Interviewer: The surface this antibody Fv covers lies mostly toward the C-terminus of its target, a dinitrogenase iron-molybdenum cofactor biosynthesis protein, and takes in a strand, a helix and the adjoining loops.

The target sequence is: MKIAFATEENKGIESMLAYHFGRCPYYVFVDVRGTEVKSTETKENPFFNSHEPGVAPKFIANEKAEIIIAGGMGPRAIEWFKNLGVKAITTRPRKIKDILQDYFDGNL

The starting binder is: VH: EVQLVQSGAEVKKPGSSVKVSCKASGYNIKSYSLHWVRQAPGQSLEWIGYIRPNLGNLDYNQKFKNRATLTVDNPTNTAYMELSSLRSEDTAFYYCVNSPFGLLYWGQGTLVTVSS VL: DIQLTQSPSTLSASVGDRVTITCRASESIRGIYNNALTWFQQKPGKAPKLLMYAASNLASGVPSRFSGSGSGTEFTLTISSLQPDDFATYYCQQYRIRPWSFGQGTKVEVK

Structure prediction before any mutation:
């Protein structure tokens, strides 16, 4: 399973979660199996300055993420993710390693 | 600003049911986990269960699994906790709590009194 | 189920004192990336207020005189210099293994 995080930083799982899924400088993609992180990959957000609807959700879906986690997203973004088969989760911005722990514990 | 506003105090007879509401403002209730916790007067807290509609997650403390029902009404941005077959031991303050971790934002609490 | 035992049950202290509260878990609550322990403050007639999460992380808006430490089964909450606003009851809570559970509380009262 692949989880995408909208992040403010390029620090892998030590990165801070971004406040907005589409206005973030980076996405960190985490490949998990059960409670084990298999790999991480960071990509710069190619649509940081874009106003075109759906480009960021399509990018995340094209990366094969099954889940997108960010500090916030609007109702249009949630609808885009629903239509693309990506589960959208919002949570309070903190280091993504702490978010991963909560996910593994069933607390997210 | 995130707020959770709960329904008012209730007085119930043993054997009846109570349904406590929790209206969220400042965020979409279906997008975060919502926990229910109770506290009997002068005692510690007890976790009842949680719900997160967007993920389909729902779990109960086994103690309450057959009596508690957690639901969310997305159009009104309101969560509900229903507890059936009430006993005098169920007299407590009931809290809804929005928590991505560690029970962060609490409702003001709802006193439910169960007496004959 | 994981039981949390706090000590002391009641603590008498004066403004300016260093206060230490202990929480012991019946089994380890250590995760891969953190310890799943929360500290709350509760005043009479009020809902609990979050102080610390993941054992040692200070919650937003909480004064820096509060700190948390510990790992596995033994945890402490420390108030470095007690203030008048700090007279309250304190609870630890674990969120590692369901059902989530709370300590019995520690009442910090004026000496």
């Amino acid at each position: 399973m692949k989880i995408a995080f909208a992040t403010e930083e390029n620090k892998g799982i030590e990165s801070m979660l971004a406040y907005h899924f589409g206005r973030c400088p980076y996405y960190v993609f985490v490949d998990v199996r059960g409670t084990e992180v298999k790999s991480t990959e960071t990509k710069e957000n190619p649509f940081f300055n874009s106003h075109e609807p759906g480009v960021a959700p399509k990018f995340i879906a094209n990366e094969k993420a099954e889940i997108i986690i960010a500090g916030g997203m609007g109702p249009r973004a949630i609808e885009w993710f629903k239509n693309l088969g990506v589960k959208a989760i919002t949570t309070r911005p903190r280091k993504i390693k702490d978010i991963l722990q909560d996910y593994f514990d069933g607390n997210l | 600003e995130v707020q959770l506003v709960q329904s008012g105090a209730e007085v119930k007879k043993p054997g009846s049911s109570v349904k406590v509401s929790c209206k969220a403002s400042g965020y979409n209730i279906k997008s975060y986990s919502l926990h229910w916790v109770r506290q009997a007067p002068g005692q510690s807290l007890e976790w009842i269960g949680y719900i997160r509609p967007n993920l389909g997650n729902l779990d109960y403390n086994q103690k309450f699994k057959n009596r508690a029902t957690l639901t969310v009404d997305n159009p009104t941005n309101t969560a509900y906790m229903e507890l059936s077959s009430l006993r005098s031991e169920d007299t407590a303050f009931y809290y809804c709590v929005n928590s991505p971790f560690g029970l962060l934002y609490w409702g003001q609490g709802t006193l439910v009194t169960v007496s004959s | 189920d994981i039981q949390l035992t706090q000590s002391p049950s009641t603590l008498s202290a004066s403004v300016g004192d260093r206060v230490t509260i202990t929480c012991r878990a019946s089994e380890s609550i250590r995760g891969i990336y953190n310890n799943a322990l929360t500290w709350f403050q509760q005043k009479p007639g009020k809902a609990p207020k979050l102080l610390m999460y993941a054992a040692s992380n200070l919650a937003s808006g909480v004064p820096s005189r509060f700190s948390g430490s510990g790992s596995g089964t033994e945890f402490t909450l420390t108030i470095s210099s007690l203030q008048p606003d700090d007279f309250a009851t304190y609870y630890c809570q674990q969120y590692r293994i369901r059902p989530w559970s709370f300590g019995q509380g520690t009442k910090v009262e004026v000496k």

How should we read the results?

Designer: Every structure and outcome here is a computed prediction, with no experimental check. H: and L: mark the binder's heavy and light chains, and residues without a prefix belong to the target. Numbering is sequential along each chain and follows no antibody scheme. Each design is built on the best so far, the incumbent, and compared with it.

Interviewer: With L:tyrosine 33 to valine and L:asparagine 34 to glycine, is the binder a weaker or stronger partner?

Designer: Far weaker, by prediction. In the starting CDR-L1, L:Tyr33 nestles against Ile13, Lys97, Leu100 and Phe104, and its backbone hydrogen-bonds to Gln101. L:Asn34 bonds to Asp98 and leans on Gln101. The variant has no dependable pose. Shrinking both side chains probably loosens the hold on the target helix, though their effects cannot be separated here.

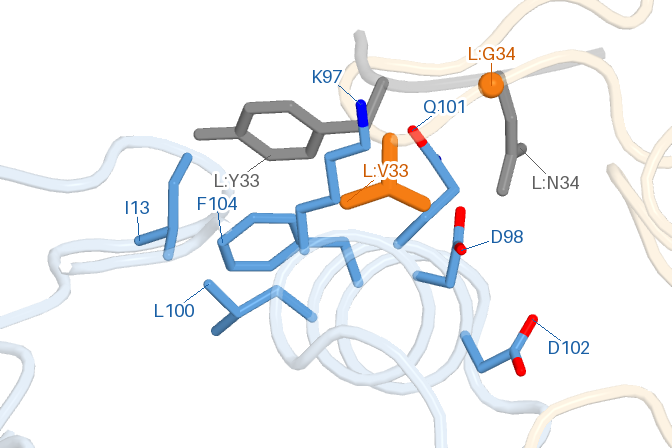
L:tyrosine 33 to valine and L:asparagine 34 to glycine laid onto the earlier pose, with old side chains gray, new ones orange, and target residues including Ile13, Asp98 and Gln101 blue. The close-ups each come from a single predicted structure, whose polar contacts are dashed; only those that persist from model to model count as bonds in the text.

Interviewer: Gain, loss or no change from L:arginine 98 to phenylalanine?

Designer: A large predicted loss. L:Arg98, in CDR-L3, only grazes Asp105 and Gly106, yet with phenylalanine the binder cannot be placed reliably. Such light contacts don't explain the drop, although a positive charge near Asp105 may matter.

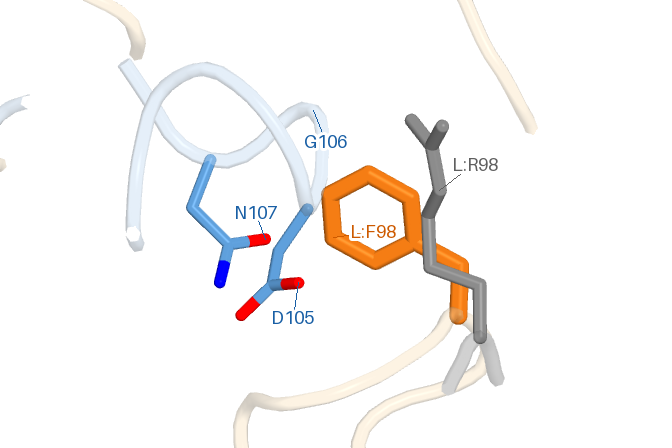
L:arginine 98 to phenylalanine on the earlier pose, beside Asp105, Gly106 and Asn107.

Interviewer: After L:tyrosine 33 to arginine, does the binder bind more or less avidly?

Designer: Much less avidly, the prediction suggests, and its position becomes uncertain. The tyrosine ring occupies a largely hydrophobic patch, which presumably suits a flexible, charged side chain poorly, especially beside Lys97.

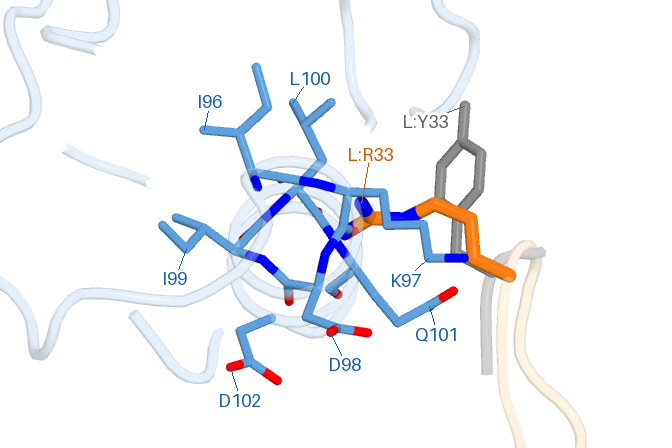
L:tyrosine 33 to arginine on the earlier pose, near Lys97, Leu100 and Gln101.

Interviewer: Does H:tyrosine 32 to phenylalanine make a weaker or stronger partner?

Designer: Apparently neither, as modelled. This CDR-H1 residue loses its hydroxyl and the hydrogen bond to the Gly71 backbone, while the ring still rests on Thr90 and Thr91. That bond seems dispensable. The starting design remains the incumbent.

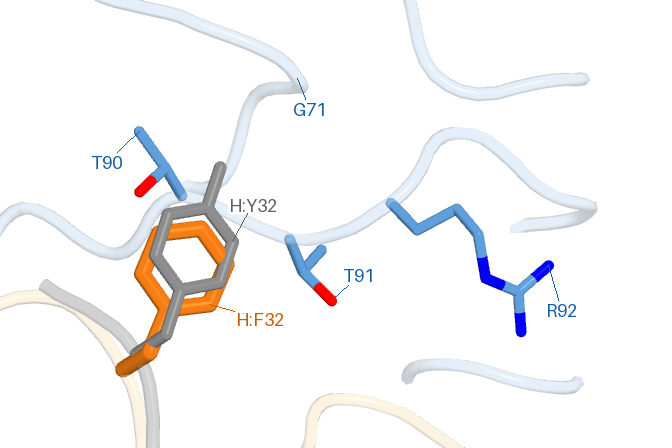
H:tyrosine 32 to phenylalanine, with Gly71, Thr90 and Thr91.

Interviewer: Gain, loss or no change from pairing H:tyrosine 32 to phenylalanine with H:leucine 104 to isoleucine?

Designer: Essentially no predicted change. The phenylalanine behaves as before. In CDR-H3, H:Leu104 lies against Arg92, which isoleucine only brushes. Elsewhere, H:Tyr50 loses its hydrogen bond to the Gly106 backbone. The interface appears to tolerate these losses, but neither substitution is kept.

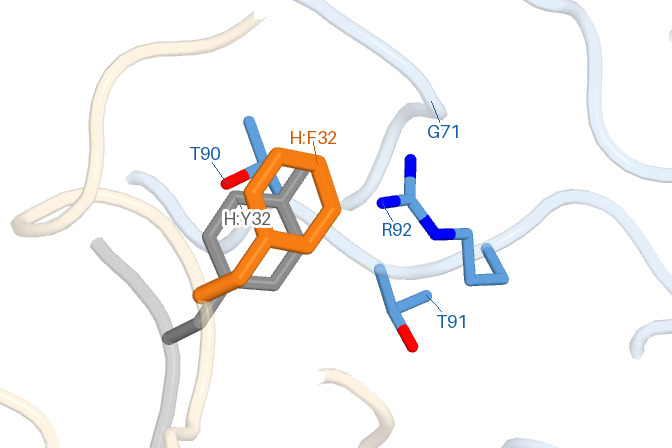
H:tyrosine 32 to phenylalanine in the paired design, with Thr90, Thr91 and Arg92.

Interviewer: After H:tyrosine 50 to tryptophan and L:tyrosine 33 to arginine, is binding more or less avid?

Designer: Far less avid in the prediction, with no trustworthy pose. Tryptophan replaces the CDR-H2 tyrosine that bonds to Gly106. But the arginine alone already causes a large loss, so this tells us little about the tryptophan.

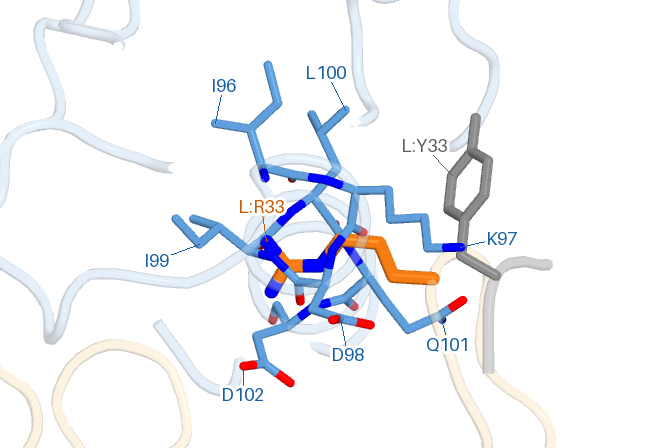
L:tyrosine 33 to arginine from the paired design, on the earlier pose near Lys97, Leu100 and Gln101.

Interviewer: Is the L:tyrosine 33 to isoleucine variant a weaker or stronger partner?

Designer: Much weaker, as computed, and its contacts cannot be assigned with confidence. Isoleucine is hydrophobic, so that property alone seems insufficient. A short, branched side chain probably cannot span the patch from Ile13 to Phe104 as the ring does.

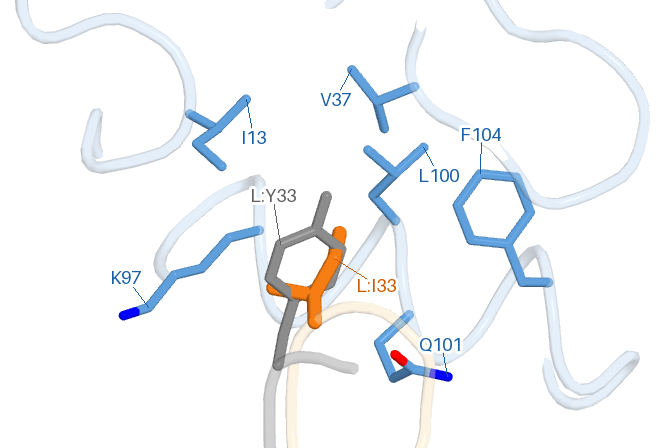
L:tyrosine 33 to isoleucine, with Ile13, Lys97, Leu100 and Phe104.

Interviewer: Gain, loss or no change from H:phenylalanine 101 to tryptophan?

Designer: No appreciable change is predicted. Either ring at this CDR-H3 position lies against Arg92 and Arg94, and aromatic faces generally suit arginine. Tryptophan also reaches Asp102, with no evident benefit, so phenylalanine stays.

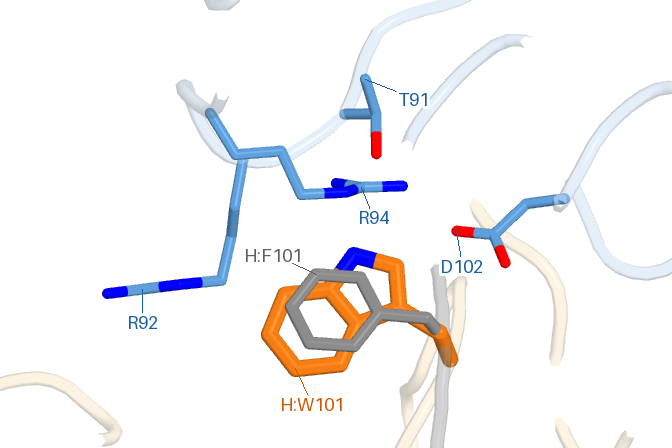
H:phenylalanine 101 to tryptophan, with Arg92, Arg94 and Asp102.

Interviewer: After L:tyrosine 33 to alanine and L:arginine 98 to leucine, does the binder hold on more or less avidly?

Designer: Far less avidly, by prediction, and no convincing pose emerges. Alanine removes the ring from the helix, and leucine removes the charge near Asp105. Both positions have been sensitive on their own, so either could be responsible.

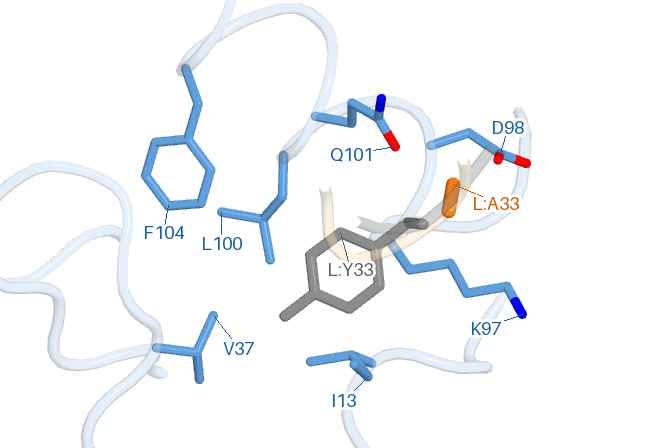
L:tyrosine 33 to alanine, with Ile13, Lys97, Leu100 and Phe104.

Interviewer: Do H:tyrosine 32 to glutamate and H:arginine 52 to methionine make a weaker or stronger partner?

Designer: A far stronger one, it appears from the prediction, and this design becomes the incumbent. H:Glu32 gives up the Gly71 and Thr91 contacts, but hydrogen-bonds to Thr90 and forms a salt bridge with Arg92. In CDR-H2, H:Met52 settles on Ile89, whereas the arginine lay against Leu108.

Nearby, H:Asn28 meets Ile78, the H:Ser31 bond to Thr90 becomes backbone-to-backbone, and H:Leu55 leaves Lys87. L:Arg98 gains a hydrogen bond to Asn107. An acid plausibly complements this basic stretch while methionine suits the nonpolar Ile89, but neither substitution can take the credit alone.

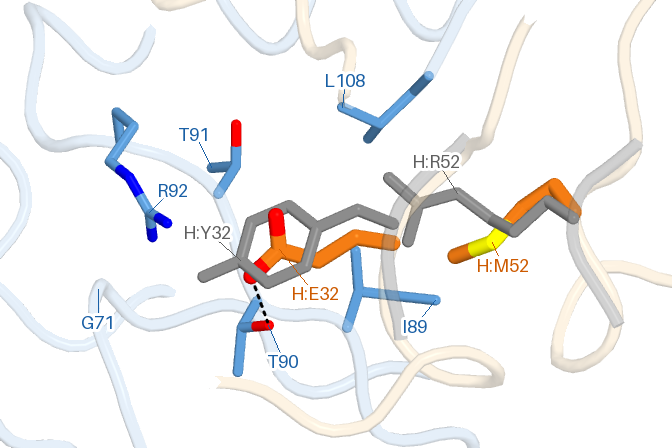
H:tyrosine 32 to glutamate and H:arginine 52 to methionine, with Ile89, Thr90, Arg92 and Leu108.

Interviewer: Gain, loss or no change from L:asparagine 34 to histidine?

Designer: A predicted gain, so histidine joins the incumbent. It keeps the hydrogen bond to Asp98 and the contact with Gln101, then adds packing against Asp98 and bonds to Gln101 through side chain and backbone. Elsewhere, H:Leu55 reaches Tyr103 and L:Tyr33 parts from Phe104. The larger polar ring seems to bridge these helix residues more fully.

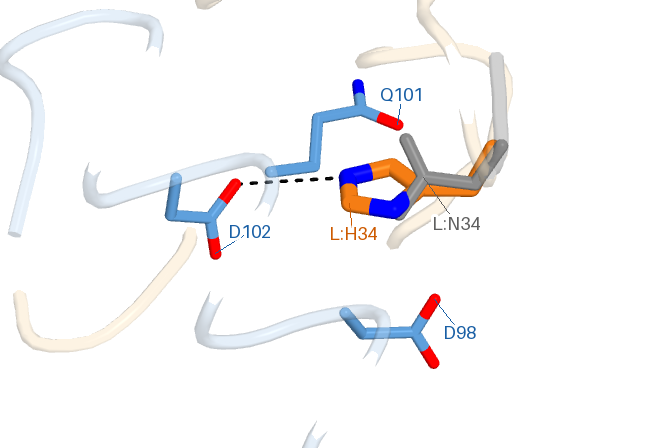
L:asparagine 34 to histidine, with Asp98, Gln101 and Asp102.

Interviewer: After H:tyrosine 50 to histidine, is binding more or less avid?

Designer: Apparently neither; modelled binding looks unchanged, and tyrosine stays. The shorter histidine loses the bond to the Gly106 backbone and only skims Gly106 and Asn107, again suggesting that this bond contributes little.

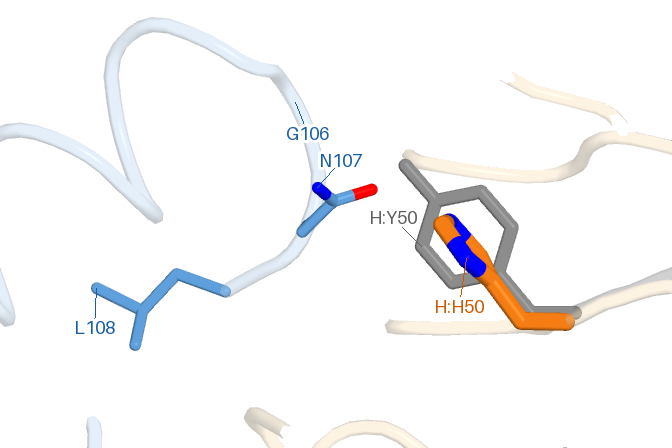
H:tyrosine 50 to histidine, with Gly106, Asn107 and Leu108.

Interviewer: With H:asparagine 54 to serine and L:tyrosine 95 to aspartate, is the binder a weaker or stronger partner?

Designer: Weaker, as predicted. In CDR-H2, serine preserves the asparagine's bond to the Ala88 backbone. In CDR-L3, L:Asp95 retains the backbone bond to Asn107 but puts a negative charge near Asp102, where repulsion is plausible. H:Ser31 and H:Pro100 gain bonds to Ala88 and Thr91 respectively. However, H:Leu55 loses Tyr103, and L:Arg98 loses the bonds it makes in the incumbent to the backbones of Asp105 and Gly106.

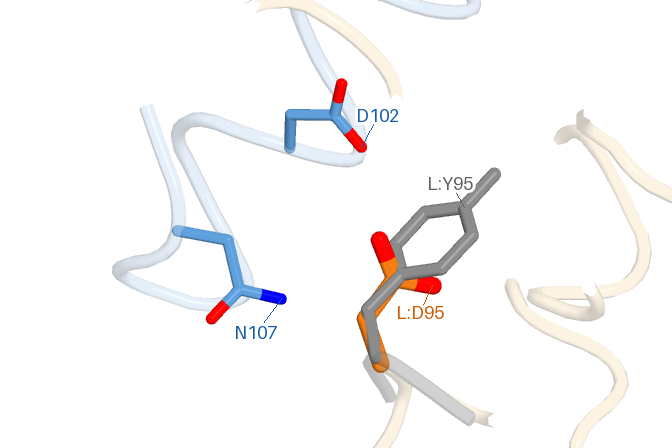
L:tyrosine 95 to aspartate, with Asp102 and Asn107.

Interviewer: Gain, loss or no change from H:asparagine 54 to serine alone?

Designer: No real change, as computed, so the incumbent stands. The Ala88 bond persists, and L:Ile32 gains packing against Gln101. Since serine is tolerated, the aspartate is the likelier cause of the previous design's loss.

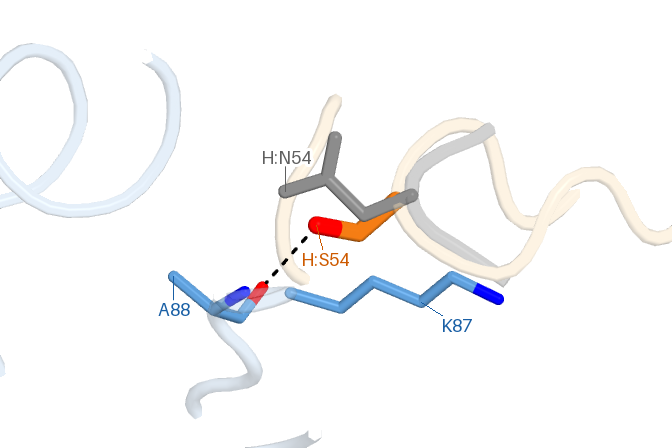
H:asparagine 54 to serine, with Lys87 and Ala88.

Interviewer: After H:leucine 55 to tyrosine and L:arginine 98 to alanine, does the binder bind more or less avidly?

Designer: Less avidly, the prediction suggests. In CDR-H2, tyrosine keeps the contact with Ile89 but trades Tyr103 for Lys87. Alanine makes no lasting contact, forfeiting the arginine's bonds to Asp105, Gly106 and Asn107. A new bond from H:Asn98 to Arg92 apparently doesn't compensate. Either substitution, or both, could be costly.

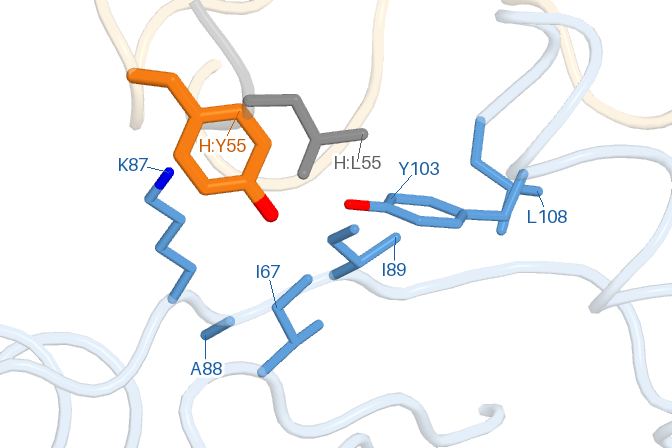
H:leucine 55 to tyrosine, with Lys87, Ile89 and Tyr103.

Interviewer: Is the H:leucine 104 to tyrosine variant a weaker or stronger partner?

Designer: Neither, by prediction, and leucine is retained. Tyrosine still lies against Arg92 and adds a hydrogen bond to it. Such a bond may bring little if it merely replaces bonds to water.

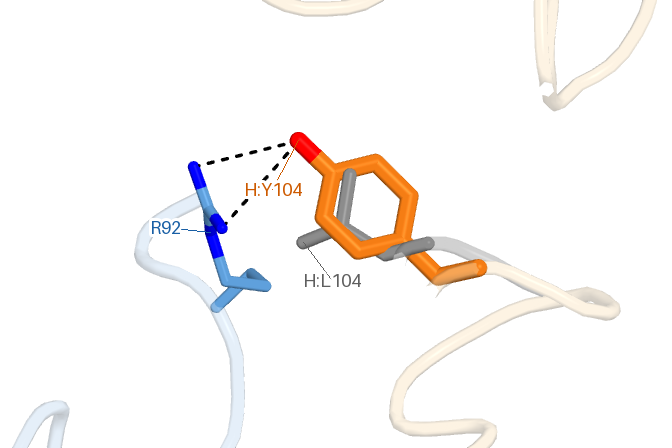
H:leucine 104 to tyrosine, beside Arg92.

Interviewer: Gain, loss or no change from H:phenylalanine 101 to valine with L:histidine 34 to proline?

Designer: A large computed loss, leaving no reliable pose. Valine offers less surface to Arg92 and Arg94. Proline cannot reproduce histidine's side-chain bonds to Asp98 and Gln101, and might distort CDR-L1. The pairing leaves open which matters more.

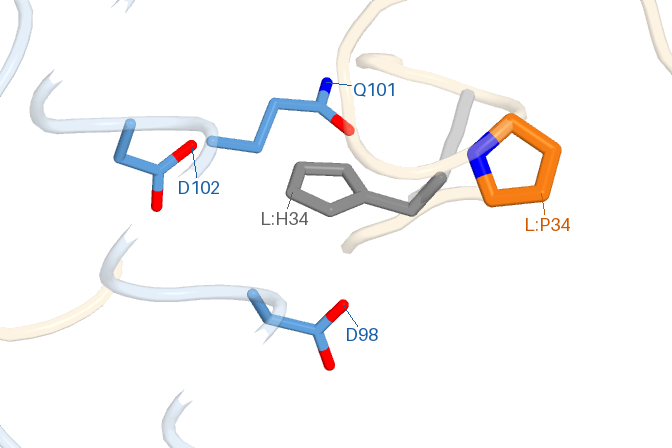
L:histidine 34 to proline on the earlier pose, with Asp98, Gln101 and Asp102.

Interviewer: After L:tyrosine 33 to aspartate, is binding more or less avid?

Designer: Much less avid, as modelled. The incumbent's tyrosine rests against Ile13, Lys97 and Gln101. With aspartate, the binder adopts a different pose, in which that residue only brushes Lys87 and Leu108. As with valine, arginine, isoleucine and alanine, the likely problem is the missing ring.

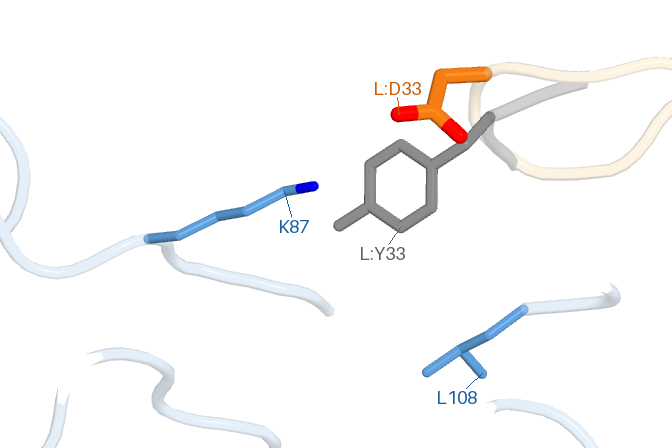
L:tyrosine 33 to aspartate, with the old binder laid onto the new pose, near Lys87 and Leu108.

Interviewer: Which design comes out best overall?

Designer: The one carrying H:tyrosine 32 to glutamate, H:arginine 52 to methionine and L:asparagine 34 to histidine. It is predicted to be far better than the start, and its interface is modelled with confidence.

Its sequence is: VH: EVQLVQSGAEVKKPGSSVKVSCKASGYNIKSESLHWVRQAPGQSLEWIGYIMPNLGNLDYNQKFKNRATLTVDNPTNTAYMELSSLRSEDTAFYYCVNSPFGLLYWGQGTLVTVSS VL: DIQLTQSPSTLSASVGDRVTITCRASESIRGIYHNALTWFQQKPGKAPKLLMYAASNLASGVPSRFSGSGSGTEFTLTISSLQPDDFATYYCQQYRIRPWSFGQGTKVEVK

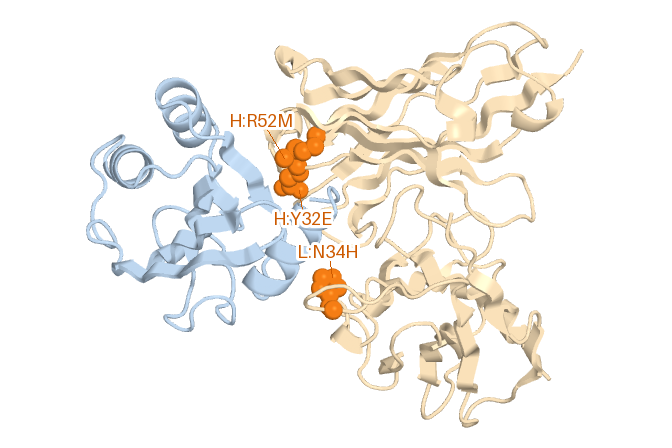
The whole final complex, with the target pale blue, the binder pale orange, and side chains that differ from the start as orange spheres.

Interviewer: What does this target want from a binder?

Designer: At the target helix, the predictions favor the broad ring of L:Tyr33, beside a polar L:His34 that bonds to Asp98 and Gln101. Along Ile89 to Arg92, they favor acidic H:Glu32 together with nonpolar H:Met52. The final design keeps their Thr90 and Ile89 contacts, though the Arg92 salt bridge is no longer evident. At the target's tail, they favor retaining the long, basic L:Arg98, alongside the unaltered L:Arg96 salt bridge to Asp105 and L:Trp100 against Asn107.

There is predicted latitude for histidine at H:50, serine at H:54, tryptophan at H:101, and isoleucine or tyrosine at H:104, where the contacts gained or lost make little difference. The predictions argue against removing the L:Tyr33 ring, replacing L:Arg98 with a nonpolar residue, combining valine at H:101 with proline at L:34 and, probably, placing an acid at L:95 near Asp102.